Side-chain changes in a nanobody against a Pseudoalteromonas fimbrial protein

The target is a fimbrial protein from Pseudoalteromonas: MNKIKFLTLLLAFSGTVNASCNKYACEGVSNVVFSSVVATTDEVKIKFHEGTDATLSCSLDNDNAALLNSQSANYRNMQSMLLTAIAANLPIALKFDNTSPICEVESIEVKVVE

The starting nanobody, numbered sequentially along its chain, is: ELQLVESGGGLVQAGGSLTVSCAASGFTYDKDTLGWSRQAPGKERELVAGIAPDGKIKYADTVKGRFTISRDNAKNTLYLQMNSLKPEDTAMYYCARFVRYRDGPYRSRLYWGQGTQVTVSG

Here is the predicted structure of the unmutated complex.
Amino acid sequence: MNKIKFLTLLLAFSGTVNASCNKYACEGVSNVVFSSVVATTDEVKIKFHEGTDATLSCSLDNDNAALLNSQSANYRNMQSMLLTAIAANLPIALKFDNTSPICEVESIEVKVVE
Amino acid sequence: ELQLVESGGGLVQAGGSLTVSCAASGFTYDKDTLGWSRQAPGKERELVAGIAPDGKIKYADTVKGRFTISRDNAKNTLYLQMNSLKPEDTAMYYCARFVRYRDGPYRSRLYWGQGTQVTVSG
């Protein structure tokens, strides 16, 4: 066990360890990062798995969700990227607005898996 | 219409204490996530503290242990008790509210107050 610490660290480099989030961002394959995307008449929300809220500096809402701001200039682009990543279970990185105590998604990056 | 009004800012000596408050209008206040952010001159706005409807509280590392956020749902008021103040705490302090339902068409669910100035002289 002790002799394979470097192997354990190397396995952790896959970026899918259970704490894929830091205070301002979450990343990993889509189904590891979040559980669902909900569109209502008023908003699109990203629902996260339990435990994500405790890691983030911002607060998720009562549904354990962050808001995708419909007033953003890139709202349609961000929504399309989000849905594409879900459909193909692609690696995704979500960054939250670090100026707000309330979780609002500031940027979305979908990564090509080779 | 939904409004957020901050008050209680002022000039205080380093090491001193100050409480700022934010009065909110409207209904469903107990369902909202609330918080404080601040902006120092020439700096970007930064989060300070947040409080969820279930009472979970979060603090920025720079204020943890010195600041206390609280809410009074009966008065629709959010508080920030600031202790052991430092000159770097000098900023405009903004109240934030994430409402559960929109207060009209085309309105954001995230609202900010006008701010209250806190100045710490050292």

All structures and effects on binding are computed predictions that have not been checked by experiment.

The first variant combines K31N in CDR1 with A96M in CDR3. Binder K31 has no stable partner, while A96 sits against target P101. The pair is predicted to diminish binding sharply and is dropped. The nanobody can no longer be placed reliably, possibly because methionine overfills the space beside P101, although the two changes are not separated.

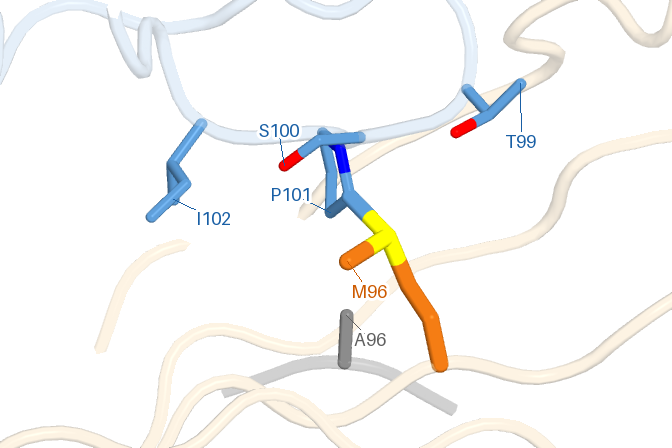
A96M near target T99, S100, P101 and I102, with the old side chain gray, the new one orange and target residues blue. These views use one predicted model apiece and draw its polar contacts as dashes; a bond that most other predictions lack is treated as absent in the text.

T33L replaces a CDR1 threonine that rests on target I102. It is predicted to diminish binding, so the starting sequence remains the working design. The modeled complex is too uncertain to show new contacts, but leucine's particular shape may fit poorly here.

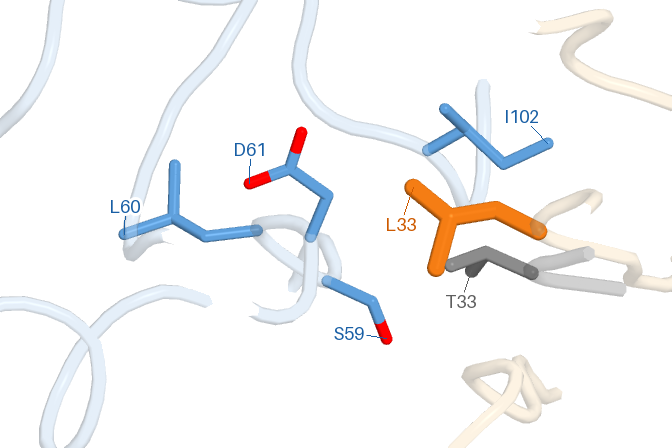
T33L beside target S59, L60, D61 and I102.

R97K alters a CDR3 arginine that only grazes target I102. Predicted binding diminishes, and arginine stays. No dependable binding geometry emerges, and preserving the positive charge is apparently insufficient.

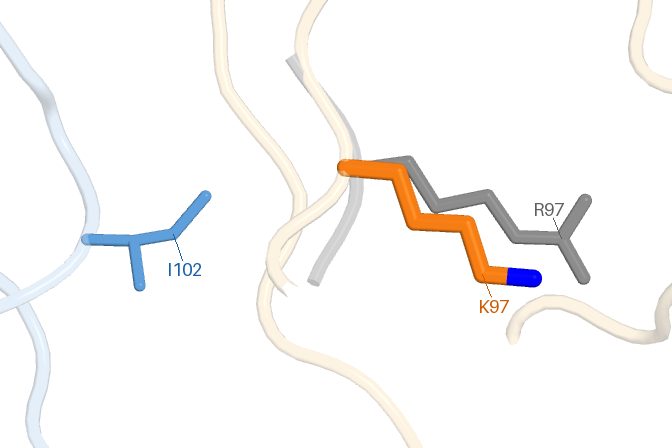
R97K laid onto the earlier design's pose, with target I102.

K56R makes the opposite exchange in CDR2, where lysine lightly contacts target D53. This change is also predicted to diminish binding and is discarded. The variant's placement is uncertain, leaving the loss unexplained.

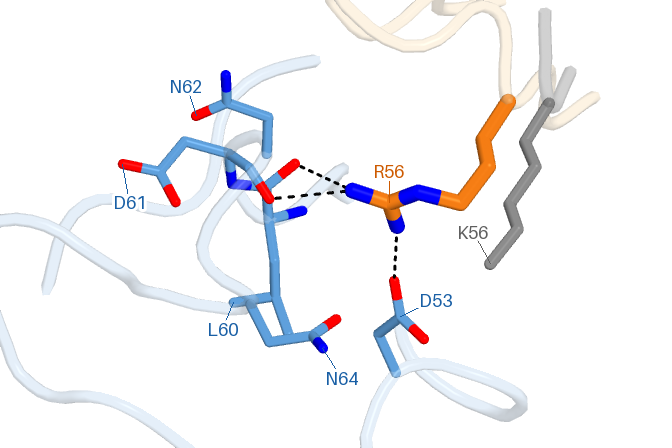
K56R with target D53, L60, D61, N62 and N64.

T33I and F98Y change two binder residues that share target I102, with F98 also lying against target D61 and L67. Together they are predicted to boost binding, and both enter the working design. I33 extends its contacts to target S59, L60 and D61, while Y98 keeps the old ring's partners. Elsewhere, binder K58 loses its salt bridge to target D53, and binder R100 comes close to the like charge of target K45. Broader packing by isoleucine, which is β-branched like threonine, may outweigh these costs, but neither change can be credited alone.

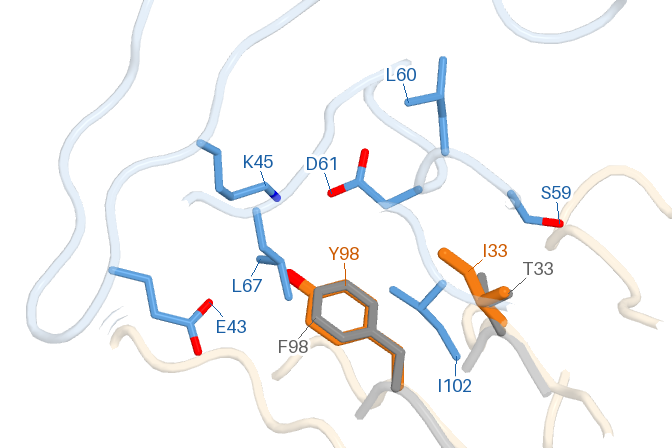
T33I and F98Y among target S59, L60, D61, L67 and I102.

The next variant pairs I33M with R102L. Binder I33 covers target S59 through D61 and I102, whereas R102 has no persistent contact at this stage. Predicted binding is essentially unchanged, and neither change is adopted. Methionine reaches the same residues as isoleucine, and L102 brushes target D42, suggesting that position 33 can accommodate more than one hydrophobic shape.

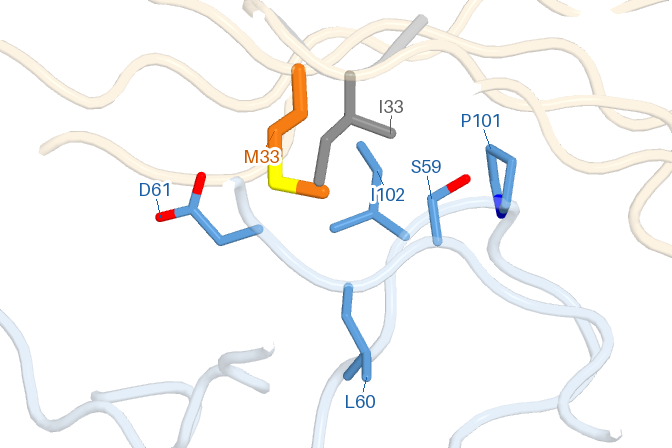
I33M beside target S59, L60, D61, P101 and I102.

G50Q and L110I replace a CDR2 glycine just within reach of target P101 and a CDR3 leucine seated on target I102. The variant is predicted to diminish binding greatly and is set aside. It yields no trustworthy complex. Glutamine may crowd P101, or the shifted branch at binder position 110 may disturb packing.

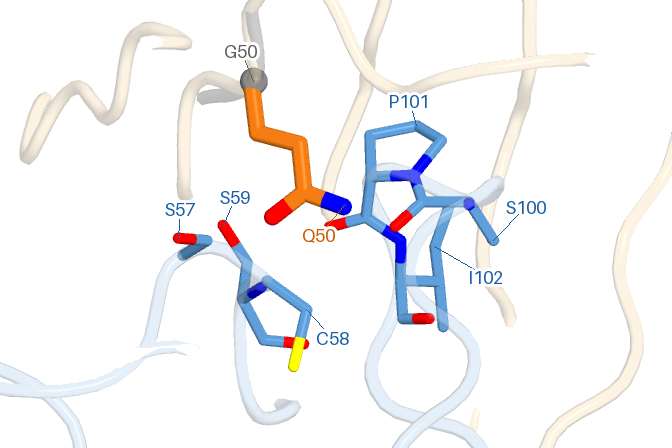
G50Q laid onto the earlier design's pose, near target S57, C58, S59 and P101.

G50W changes the same glycine, accompanied by S108D at a serine that skims target E43. Predicted binding again diminishes steeply, and both are dropped. With no reliable arrangement to inspect, tryptophan's bulk and repulsion between binder D108 and target E43 are both plausible causes. The two variants at position 50 hint that there is little room for a side chain.

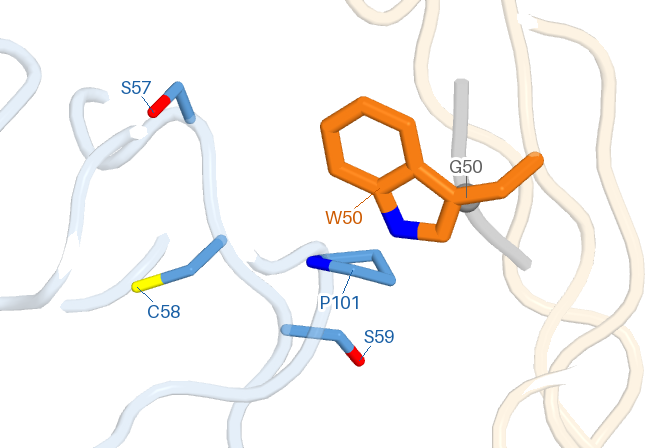
G50W near target S57, C58, S59 and P101.

K56F replaces a lysine that, in the current working design, forms a salt bridge with target D53. It is predicted to diminish binding severely, so lysine is retained. The binding geometry becomes uncertain. Phenylalanine cannot pair with a carboxylate, but the earlier arginine result suggests that lysine's shape matters as well as its charge.

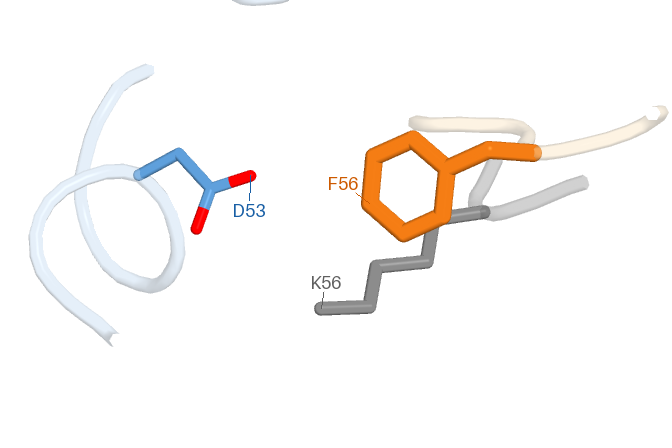
K56F with target D53.

R100Y changes a CDR3 arginine that forms a salt bridge with target D63 while lying near target K45. The change is predicted to boost binding and is carried forward. Tyrosine lies along target D61, N62 and D63 and hydrogen bonds to D63. It probably relieves repulsion from K45 while adding contact surface and preserving a polar link.

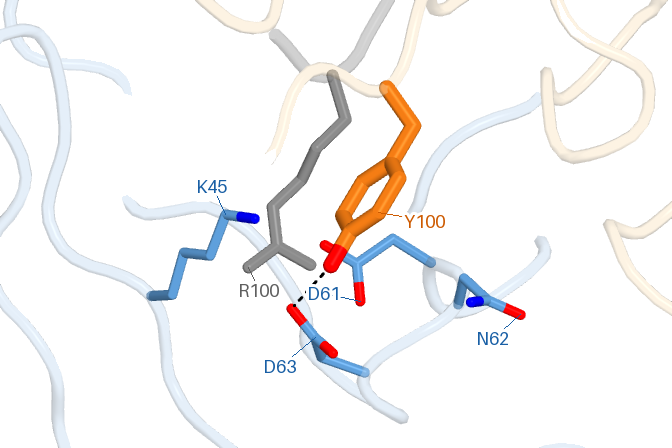
R100Y among target K45, D61, N62 and D63.

A52L enlarges a CDR2 alanine in marginal contact with target S59. Predicted binding diminishes sharply, and alanine stays. Leucine makes fuller contact with S59, but neighboring binder P53 loses its contact with target D61. The extra bulk may prop the loop away from the surface.

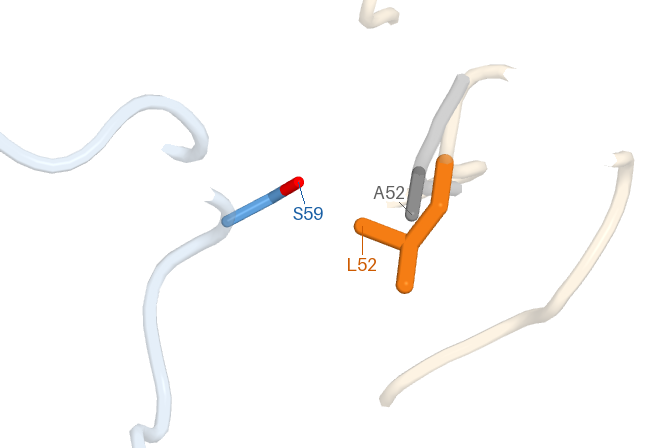
A52L beside target S59.

R107L and S108P alter adjacent CDR3 residues, an arginine that lies against target D42 in a salt bridge and a serine that grazes target E43. The pair is predicted to boost binding and joins the working design. L107 only brushes D42 and P108 has no lasting partner, so local contacts do not explain the gain. Framework R45, however, gains a salt bridge to target D97 and hydrogen bonds to target T99, while binder L47 loses a backbone hydrogen bond to target N98. A reshaped or stiffer loop may let the framework settle differently.

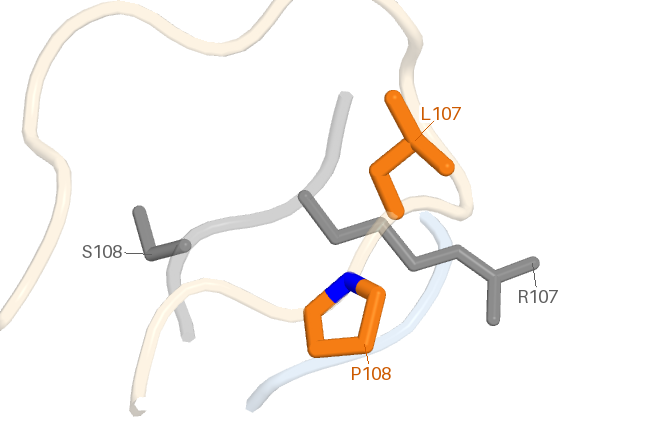
R107L and S108P, with the old binder laid onto the new pose.

L34W and Y98R replace a CDR1 leucine at the edge of target P101 and the tyrosine spanning target D61, L67 and I102. They are predicted to diminish binding greatly and are not kept. W34 finds no stable partner. R98 retains L67 and I102 and forms a salt bridge with target E43 but leaves D61, and binder R45 loses its bridge to target D97. Either the missing ring or the added bulk in CDR1 could be responsible.

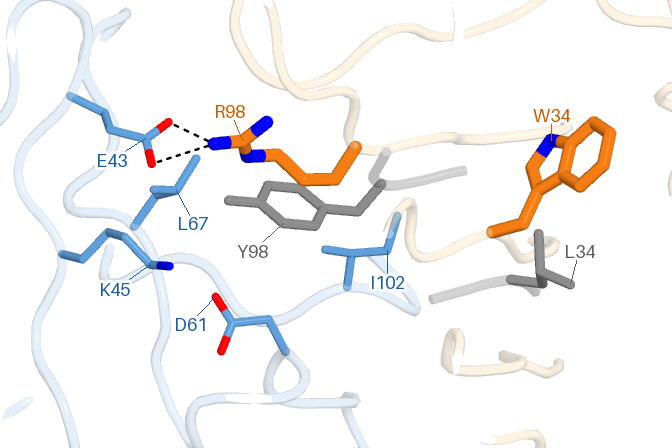
Y98R and L34W with target E43, K45, D61, L67 and I102.

I51T changes a CDR2 isoleucine that scarcely reaches target S59. Predicted binding stays about level, and the working design keeps isoleucine. Threonine makes no sustained contact. Binder K56 regains its salt bridge to target D53 while binder R45 loses its polar links to target D97 and T99, shifts that may offset each other.

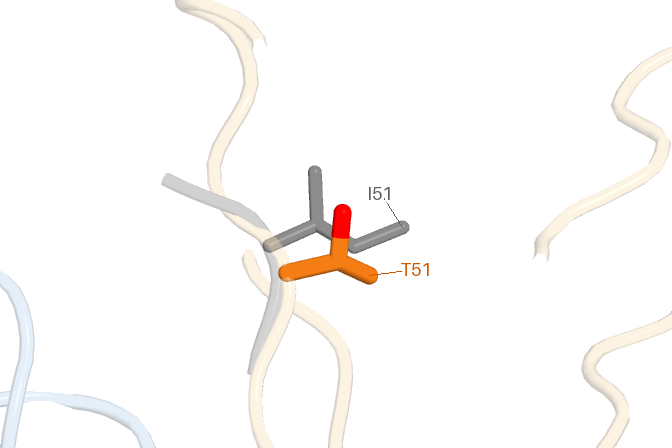
I51T in the binder.

Y106H replaces a CDR3 tyrosine resting against target T41. It is predicted to boost binding and is adopted. Histidine makes only glancing contact with target D42. A smaller polar ring may suit this acidic edge, but the contacts offer no clear explanation.

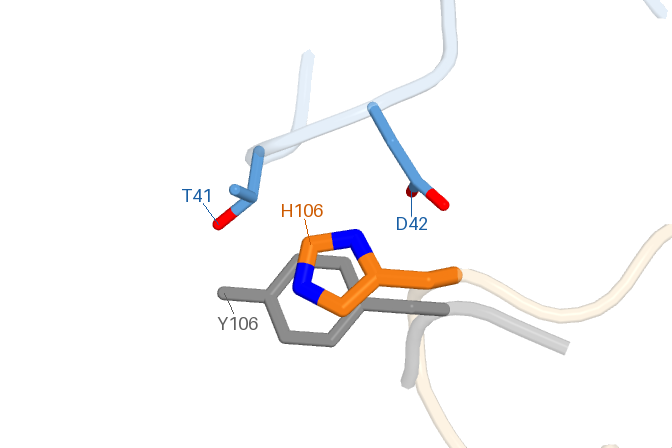
Y106H near target T41 and D42.

R102S and P105Y replace an arginine that now forms salt bridges with target D42 and E43, and a proline that lightly meets D42. Predicted binding diminishes steeply, and both are discarded. Neither new residue holds a contact, and binder R45 loses its bridge to target D97. Lost charge pairing or altered loop shape may contribute, although the earlier variant containing R102L tolerates removing this arginine when it is unengaged.

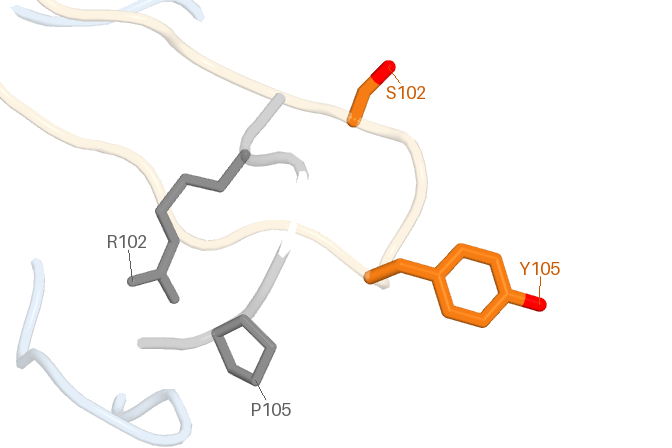
R102S and P105Y, with the old binder laid onto the new pose.

P53I is combined with the reversion Y98F. Binder P53 lies against target D61 and N62, while Y98 contacts target D61, L67 and I102 and now hydrogen bonds to D61. The variant is predicted to diminish binding sharply and is dropped. I53 keeps only N62, F98 keeps only L67 and I102, and binder I33 loses target L60 and D61. This suggests a cooperative cluster around target D61, without distinguishing the role of the hydroxyl from that of the proline.

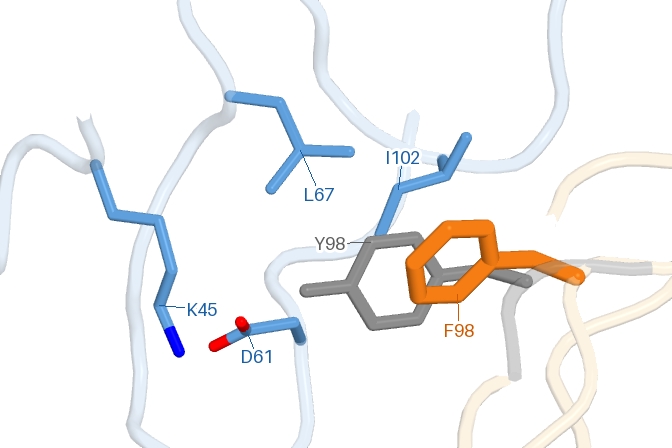
Y98F with target K45, D61, L67 and I102.

The best design overall carries T33I, F98Y, R100Y, Y106H, R107L and S108P. Together these changes are predicted to boost binding greatly over the start, and the interface is modeled with confidence. Its sequence is: ELQLVESGGGLVQAGGSLTVSCAASGFTYDKDILGWSRQAPGKERELVAGIAPDGKIKYADTVKGRFTISRDNAKNTLYLQMNSLKPEDTAMYYCARYVYYRDGPHLPRLYWGQGTQVTVSG

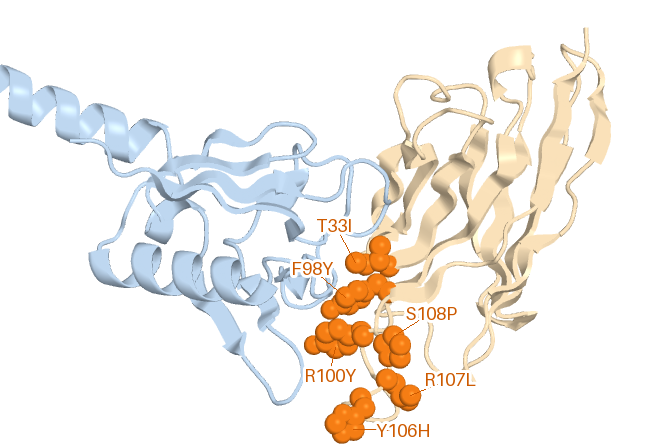
The final complex, with the target pale blue, the binder pale orange and side chains that differ from the start as orange spheres.

The predictions favor a binder that covers the target loops at S57 to D63 and D97 to I102 with closely fitting side chains. At the center, they favor isoleucine or possibly methionine at binder position 33, proline at 53, and tyrosines at 98 and 100, whose rings provide packing and whose hydroxyls can hydrogen bond to target D61 and D63. Binder L47, A96, L110 and W112 supply nonpolar contact along target S100 to I102, while binder S37 and R45 hydrogen bond to target T99 and binder K58 to the backbone of target D53, L56 and C58.

Around this center, the models favor complementary charges, pairing binder R45 with target D97, binder R102 with target D42 and E43, binder R109 with target E43, and binder D61 with target K23. A salt bridge alone does not decide the outcome, since the arginines at binder positions 100 and 107 both prove replaceable. The predictions argue against leucine at 33 or 52, arginine or phenylalanine at 56, and lysine at 97. With less certainty, because the changes come in pairs, they also disfavor bulk at 50 or 96 and the loss of tyrosine at 98.